The target is a gamma-glutamylcyclotransferase family protein from Betaproteobacteria.

Target sequence: MPNLVFVFGTLKEGFPNFTTNKGVRVGGTFMTVERYPLYLVGERFTPWLVDAAGEGEQVVGQVFEVDEPALAAMDALERITEPDGYRRVTLEVETLGDAQRTTLGVQVYIKPREQLTPTEVRLGPLQEYTLEHAKLYRRRSL

Starting nanobody, numbered sequentially along the chain: QVQLVESGGGLVQAEGSLRLSCLVSGDISRNALLGWYRQAPGKQREFVARIEYDGRTKYADSVRGRFTISKDNSKKTLYLQMGSLQPEDTAVYYCRLTGYRVYWGQGTQVTVSS

Structure prediction before any mutation:
């Protein structure tokens, strides 16, 4: 049974961790209905969507249909069972730039607000994680 | 295909309680958000409460502590328990499900008299 997953960072098509994303893209580009802070965080310039609805910007990203094996691979990458990992939650997204808006409920990997140390924010809040931002990204060492 | 049918609205005295129900016909996916919205005369429809598939909840500030959203997956029913009702809570209450698209119920009227 497929899940809908919204990706806003390195799991996006054309981005550093896309090879882990085994989903099938839902056509077009989407943005979150509510605002959320998107930051590049820490020495790895990791894109964090922070669980603080109403702050930051409506965040641009992509939606994928994923089966259970694909979801498990994404969960592993995002380390959702670890104390300092992401959490998979549900939020609404809408089509970007479409005269007739389509709204979807989607799962997304978000960082609890309490994990964010303000001095570790390197850039943001962003509306979109771009390829220029991705040049700064470093994969986790060993 | 999903259909939503609200029930449980009515007239209630201030400080009273009321429980709204929303019966969901059709499949509820893991990406679905279920929620309650309301619209008072002359005002925009506003968020009241939502519940995720896994049971996490969120409430509007105006209702936190007084309203409780819940669901019963076996009955495919969403609930809104409303307590300490005030005249300002008077509105048409709508059930909403957002999954692969947005579904709305037809609404149920709640009127709180002083």
């Amino acid at each position: 049974m497929p899940n809908l997953v919204f990706v806003f960072g390195t799991l996006k098509e054309g981005f550093p961790n896309f090879t882990t994303n085994k989903g099938v893209r839902v056509g077009g580009t989407f943005m979150t209905v509510e605002r959320y802070p998107l930051y590049l965080v820490g020495e790895r310039f990791t894109p964090w969507l922070v669980d603080a609805a109403g702050e930051g910007e409506q965040v641009v990203g992509q939606v994928f249909e994923v089966d259970e094996p694909a979801l498990a691979a994404m969960d592993a990458l995002e380390r959702i069972t670890e104390p300092d990992g992401y959490r998979r939650v549900t939020l609404e997204v809408e089509t970007l730039g479409d005269a007739q808006r389509t709204t979807l409920g989607v799962q997304v990997y978000i960082k609890p607000r309490e994990q964010l140390t303000p001095t570790e924010v390197r850039l943001g809040p962003l509306q979109e994680y771009t390829l220029e931002h991705a040049k700064l990204y470093r994969r986790r060492s060993l | 295909q999903v259909q939503l049918v609200e029930s449980g609205g009515g007239l209630v005295q201030a400080e009273g309680s009321l429980r709204l129900s929303c019966l969901v016909s059709g499949d509820i996916s893991r990406n679905a958000l279920l929620g309650w919205y309301r619209q008072a005369p002359g005002k925009q429809r506003e968020f009241v409460a939502r519940i995720e598939y896994d049971g996490r909840t969120k409430y509007a500030d105006s209702v936190r502590g007084r309203f409780t959203i819940s669901k019963d997956n076996s009955k495919k029913t969403l609930y809104l328990q409303m307590g300490s009702l005030q005249p300002e809570d008077t509105a048409v209450y709508y059930c909403r499900l957002t999954g692969y698209r947005v579904y709305w119920g037809q609404g149920t009227q709640v009127t709180v008299s002083s």

All structures and effects described here come from a structure prediction model rather than from experiment, and real binding may differ.

The first variant was L33S, in CDR1, where the nanobody's Leu33 lay against Thr90, Leu91 and Glu92 on a strand of the target. The change was predicted to diminish binding greatly. The model could no longer place the nanobody with confidence, so there were no new contacts to read. Serine is small and polar, and probably could not cover the surface that leucine had buried.

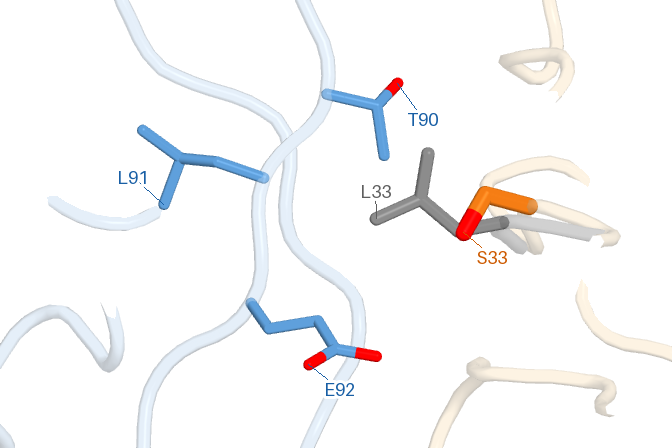
L33S laid onto the earlier pose, with the old side chain in gray, the new one in orange and the target's Thr90, Leu91 and Glu92 in blue. These views use one predicted model apiece and draw its polar contacts as dashes; the text follows the consensus of the predictions, so the two can differ.

R30D/L33S paired the same change with another in CDR1. The binder's Arg30 formed a salt bridge with the target's Glu68, but also sat near the like charge of its Arg88. Again the prediction was for much diminished binding, with no reliable pose. Aspartate might have repelled Glu68, but since L33S had done comparable harm alone, this variant said little about position 30.

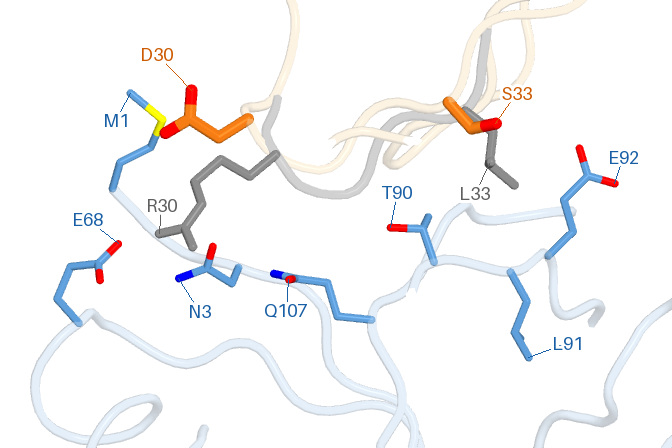
R30D/L33S laid onto the earlier pose, near target residues including Glu68, Thr90, Leu91 and Glu92.

N31K/T98R put long, positive side chains in place of two short, polar ones. Asn31 in CDR1 touched the target's Leu4, Gly105 and Val106 and hydrogen-bonded to the Gly105 backbone. Thr98 in CDR3 hydrogen-bonded to the target's Glu92 and nestled against Thr103 and Leu104. Together the changes were predicted to diminish binding severely, and the pose became uncertain. Both sites may have been too snug for the added length, though neither change was tested alone.

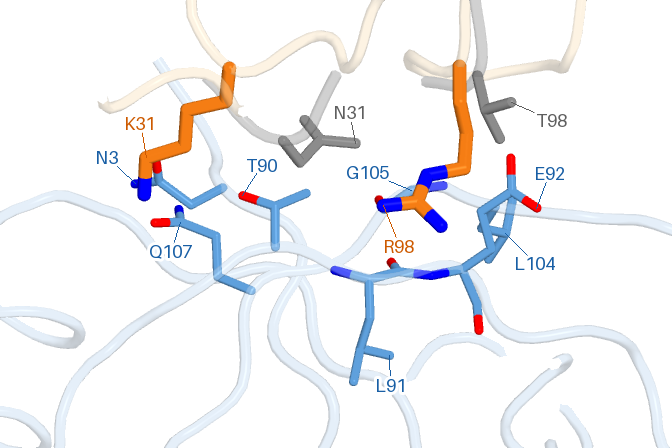
N31K/T98R laid onto the earlier pose, beside target residues including Asn3, Glu92, Leu104 and Gly105.

R96H/V102Y altered both ends of CDR3, where Arg96 made a salt bridge with the target's Glu92 and Val102 rested on its Thr103. Predicted binding fell steeply, and no dependable complex emerged. Histidine is shorter than arginine and mostly neutral, so it would be a poor partner for the glutamate. Tyrosine may also have been too bulky for valine's place.

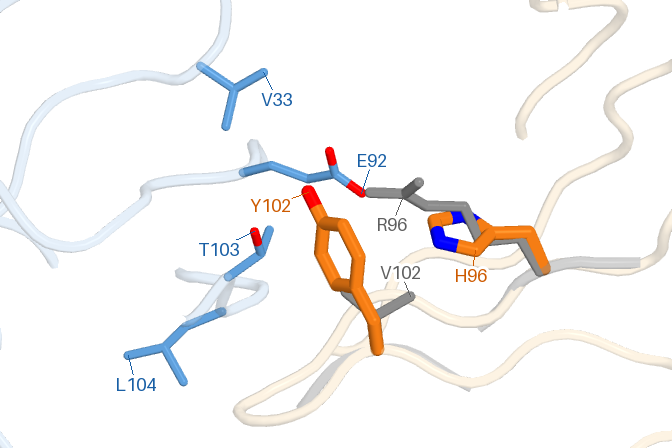
R96H/V102Y laid onto the earlier pose, with the target's Val33, Glu92, Thr103 and Leu104.

R30Q/E52D removed the charge that Arg30 held between the target's Glu68 and Arg88. It also shortened Glu52 in CDR2, which leaned on the target's Thr90 and hydrogen-bonded to its backbone. This variant was predicted to boost binding and became the best design so far. Asp52 kept both interactions with Thr90, while Gln30 only brushed its neighbors, among them Glu68, Arg88 and Gln107. Relief from repulsion by Arg88 may have outweighed the lost salt bridge, or the less flexible aspartate may have held its contact more steadily.

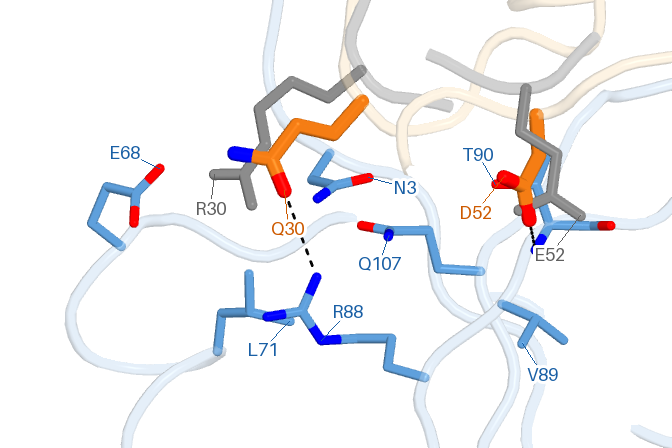
R30Q/E52D, with target residues including Glu68, Arg88, Thr90 and Gln107.

On that new background, Q30R/T98V returned arginine to the lightly engaged position 30 and removed the hydroxyl through which Thr98 bonded to the target's Glu92. The pair was predicted to diminish binding. Val98, nearly the same shape as threonine, kept the packing against Glu92, Thr103 and Leu104 but lost the hydrogen bond. Arg30 lay on the target's Gln107, close to Arg88 again and without its former salt bridge. The binder's Asn31 also moved from Gly105 and Val106 toward Pro2, Asn3 and Leu4. Either the missing bond or the restored repulsion could explain the decline.

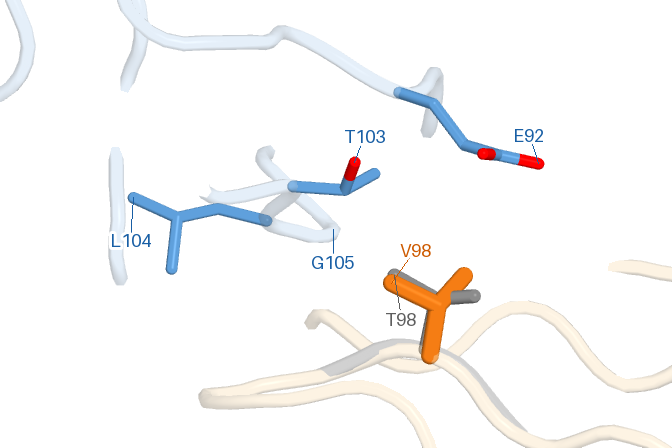
T98V, with the target's Glu92, Thr103, Leu104 and Gly105.

A32T/T98I enlarged Ala32 in CDR1, which just grazed the target's Thr90, and replaced Thr98, the partner of Glu92, with a larger nonpolar residue. A large loss of binding was predicted, and the model settled on no convincing pose. Like valine, isoleucine cannot hydrogen-bond to the glutamate, and its extra carbon may have crowded the site. Thr32 could also have disturbed its own loop.

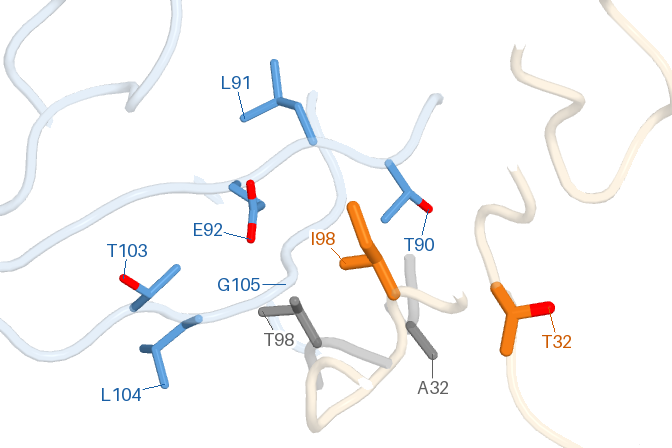
A32T/T98I, with target residues including Thr90, Glu92, Thr103 and Leu104.

In D52P/V102F, the affected contacts were the bond from Asp52 to the target's Thr90 backbone and the packing of Val102 on its Thr103. These changes were expected to diminish binding sharply, leaving the complex ill defined. Proline has no polar side chain and restricts the backbone, so it could have both broken the bond and bent CDR2. An aromatic ring at position 102 had now appeared in two poor variants, though each time with another plausible cause.

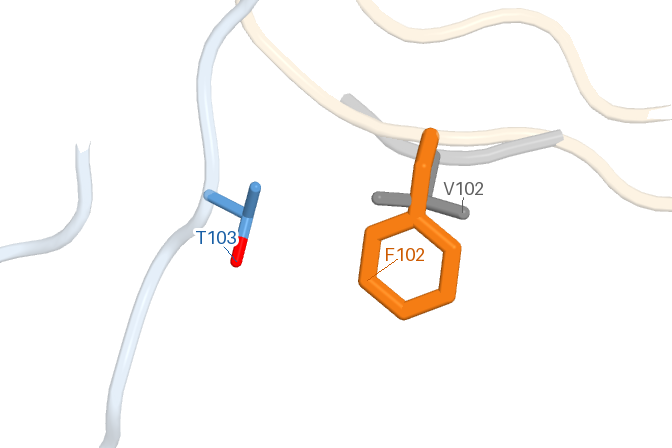
V102F laid onto the earlier pose, next to the target's Thr103.

L33M/D52E made two conservative changes along one target strand, where Leu33 covered Thr90 through Glu92 and Asp52 bonded to Thr90. Binding was predicted to diminish markedly, with no trustworthy placement of the nanobody. Glu52 had been compatible with a defined interface in the starting design, so methionine was the likelier main cause. Leucine's compact, branched shape may matter here as much as its hydrophobicity.

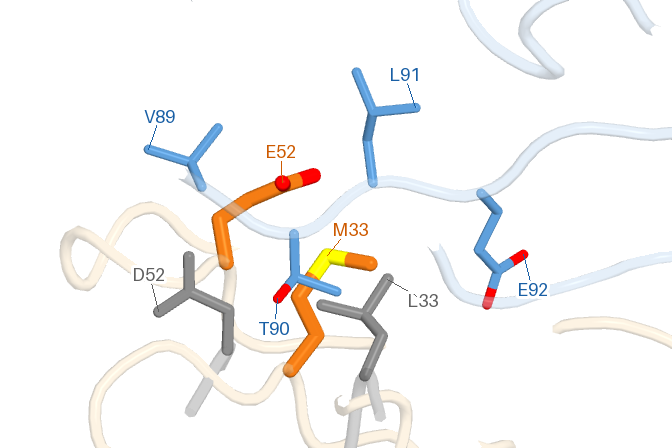
L33M/D52E, with the target's Val89, Thr90, Leu91 and Glu92.

D52K/Y100F reversed the charge of Asp52, beside the target's Thr90, and took the hydroxyl off Tyr100 in CDR3. That tyrosine lay on the target's Met1 and Leu4 and hydrogen-bonded to the Pro2 backbone. The variant was predicted to diminish binding heavily and gave no credible pose. Lysine would be unlikely to reproduce the acid's interaction, and phenylalanine keeps the ring but cannot form a side-chain hydrogen bond. Either loss may have been responsible.

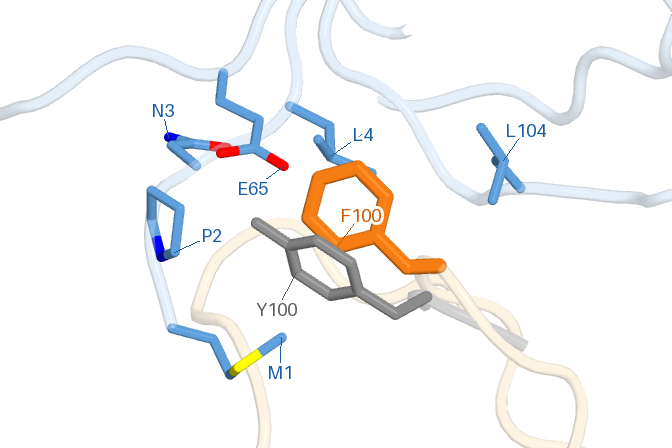
Y100F laid onto the earlier pose, among target residues including Met1, Pro2 and Leu4.

D54S changed a CDR2 residue that made only glancing contact with the target's Arg88. It was predicted to boost binding, and this variant took over as the best design so far. Ser54 had no lasting contact with the target, so the contacts did not explain the gain. Dropping a negative charge next to Asp52 may have helped the loop settle, but that is conjecture.

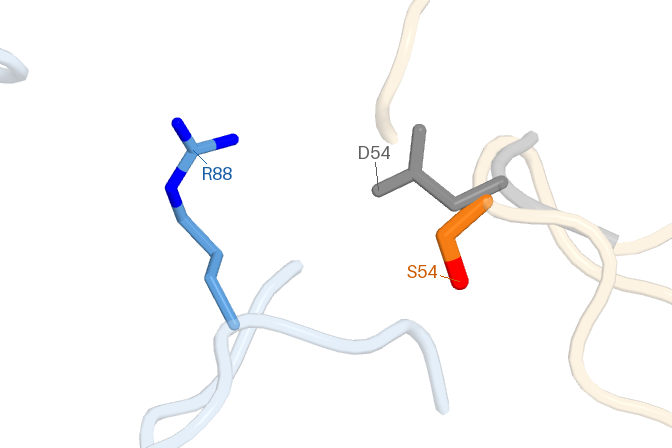
D54S, with the target's Arg88.

K58P was then made in CDR2. Lys58 had paired with the target's Glu34 in the starting design and now rested on its Ala53. The model predicted greatly diminished binding. Pro58 made no consistent contact with the target, and although the binder's Leu33 picked up packing on Leu91, this did not compensate. Proline removed a long, positive side chain near an acidic residue and, lacking a backbone NH, may also have distorted the nanobody's local structure.

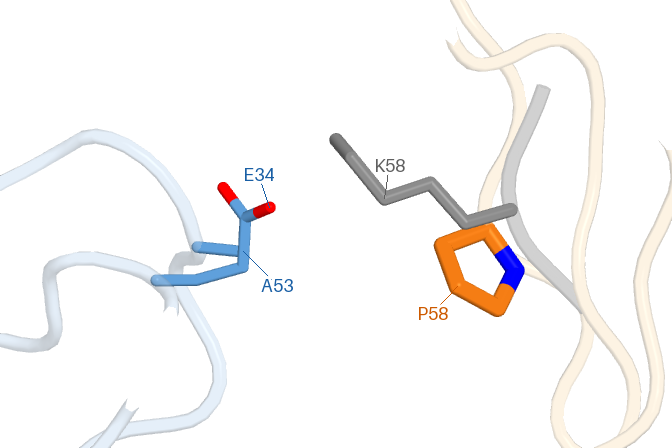
K58P, with the target's Glu34 and Ala53.

L33K placed a positive charge where Leu33 was packed against the target's Thr90 and Glu92. This change was predicted to diminish binding drastically, and the nanobody's position became unreliable. A salt bridge to Glu92 might have seemed possible, but the binder's Arg96 already supplied one, and partly burying a lysine is costly. Together with the serine and methionine variants, this suggested a site suited to a branched, nonpolar side chain.

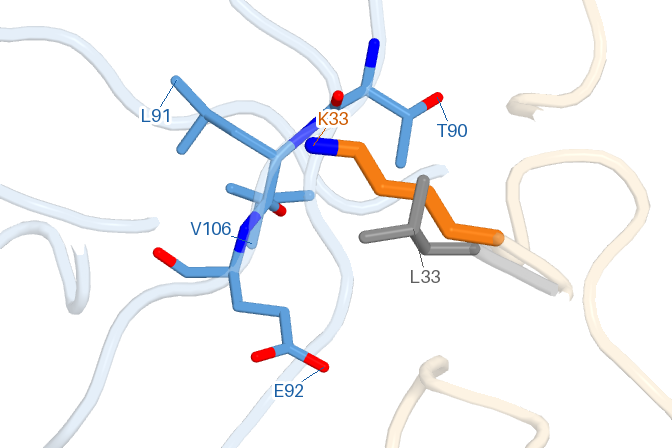
L33K laid onto the earlier pose, with the target's Thr90, Leu91, Glu92 and Val106.

T98I/Y100M changed two hydroxyl-bearing residues in CDR3. Thr98 bonded to the target's Glu92, while Tyr100 covered its Met1, Pro2 and Leu4 and bonded to the Pro2 backbone. Predicted binding was far weaker, and no firm pose was found. Neither replacement could make the original side-chain hydrogen bond, and methionine also lacked the flat ring. Every variant altering either position had fared worse, which suggested that both mattered, although neither had been changed alone.

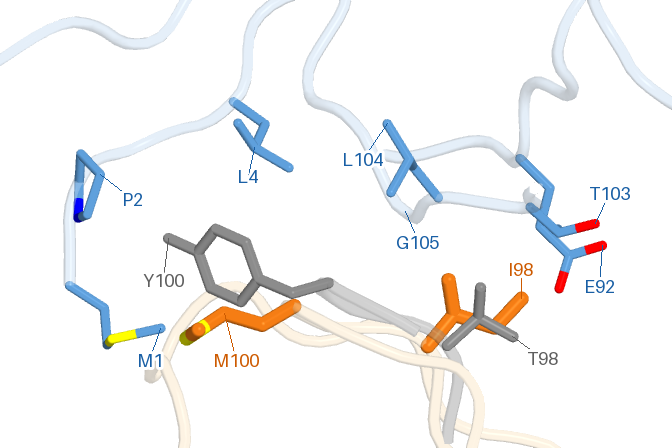
T98I/Y100M laid onto the earlier pose, with target residues including Pro2, Leu4, Glu92 and Thr103.

Y53F/R101S involved two residues at the margins of the interface. Tyr53 in CDR2 only skimmed the target's Thr90, as Arg101 in CDR3 did its Thr103. The combination was predicted to boost binding and became the best design so far. Phe53 packed against the target's Arg88 and Val89, the binder's Arg56 gained packing on the target's Asp51, and Ser101 stayed peripheral. Without its hydroxyl, the ring may have settled more easily onto the valine and the arginine's nonpolar stem, though a contribution from Ser101 could not be excluded.

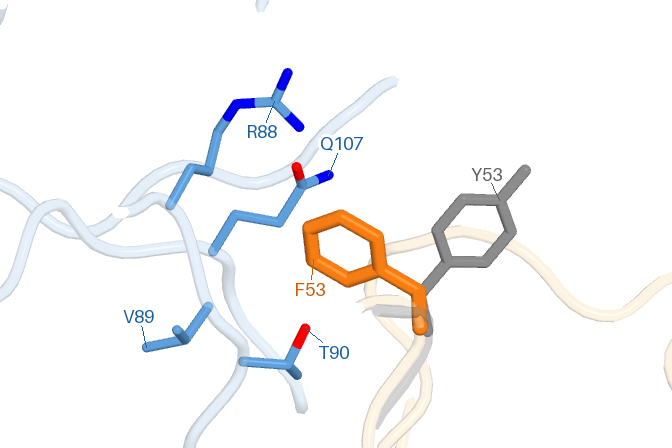
Y53F, with the target's Arg88, Val89, Thr90 and Gln107.

That variant was the best overall. It carried R30Q/E52D/Y53F/D54S/R101S, had a confidently modelled interface and was predicted to bind far better than the starting nanobody.

Final sequence: QVQLVESGGGLVQAEGSLRLSCLVSGDISQNALLGWYRQAPGKQREFVARIDFSGRTKYADSVRGRFTISKDNSKKTLYLQMGSLQPEDTAVYYCRLTGYSVYWGQGTQVTVSS

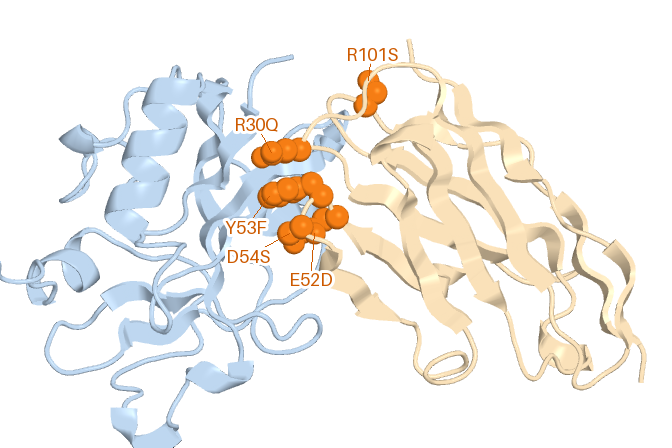
The final complex, with the target in pale blue, the nanobody in pale orange and the side chains that differ from the start as orange spheres.

The predictions favored a binder that gripped the target's strands around Arg88 to Glu92 and Thr103 to Gln107, along with its N-terminus. At the center, the target's Glu92 was met by a branched hydrophobe (Leu33), a positive charge (Arg96) and a small hydroxyl-bearing residue (Thr98). Beside them, Gly99 bonded backbone to backbone with the target's Gly105, and a compact Val102 sat on its Thr103. The target's first few residues took the ring and hydroxyl of Tyr100 and the short amide of Asn31.

Along the target's Arg88 to Thr90, the favored residues were a neutral Gln30, which hydrogen-bonded to Arg88 in the final model, a short acid at 52 and a nonpolar ring at 53, with serine preferred to aspartate at 54. The binder's Arg50 and Arg56 formed salt bridges with the target's Glu34 and Asp51, respectively, and Lys58 lay on its Ala53.

The clearest things to avoid, by these predictions, were serine or lysine at 33 and proline at 58. Evidence from paired changes also argued against methionine at 33, a charge at 30, proline or lysine at 52, extra bulk at 31, 32, 98 or 102, and losing Arg96 or the hydroxyls at 98 and 100. The predicted gains came from modest changes around the rim that left the central contacts in place.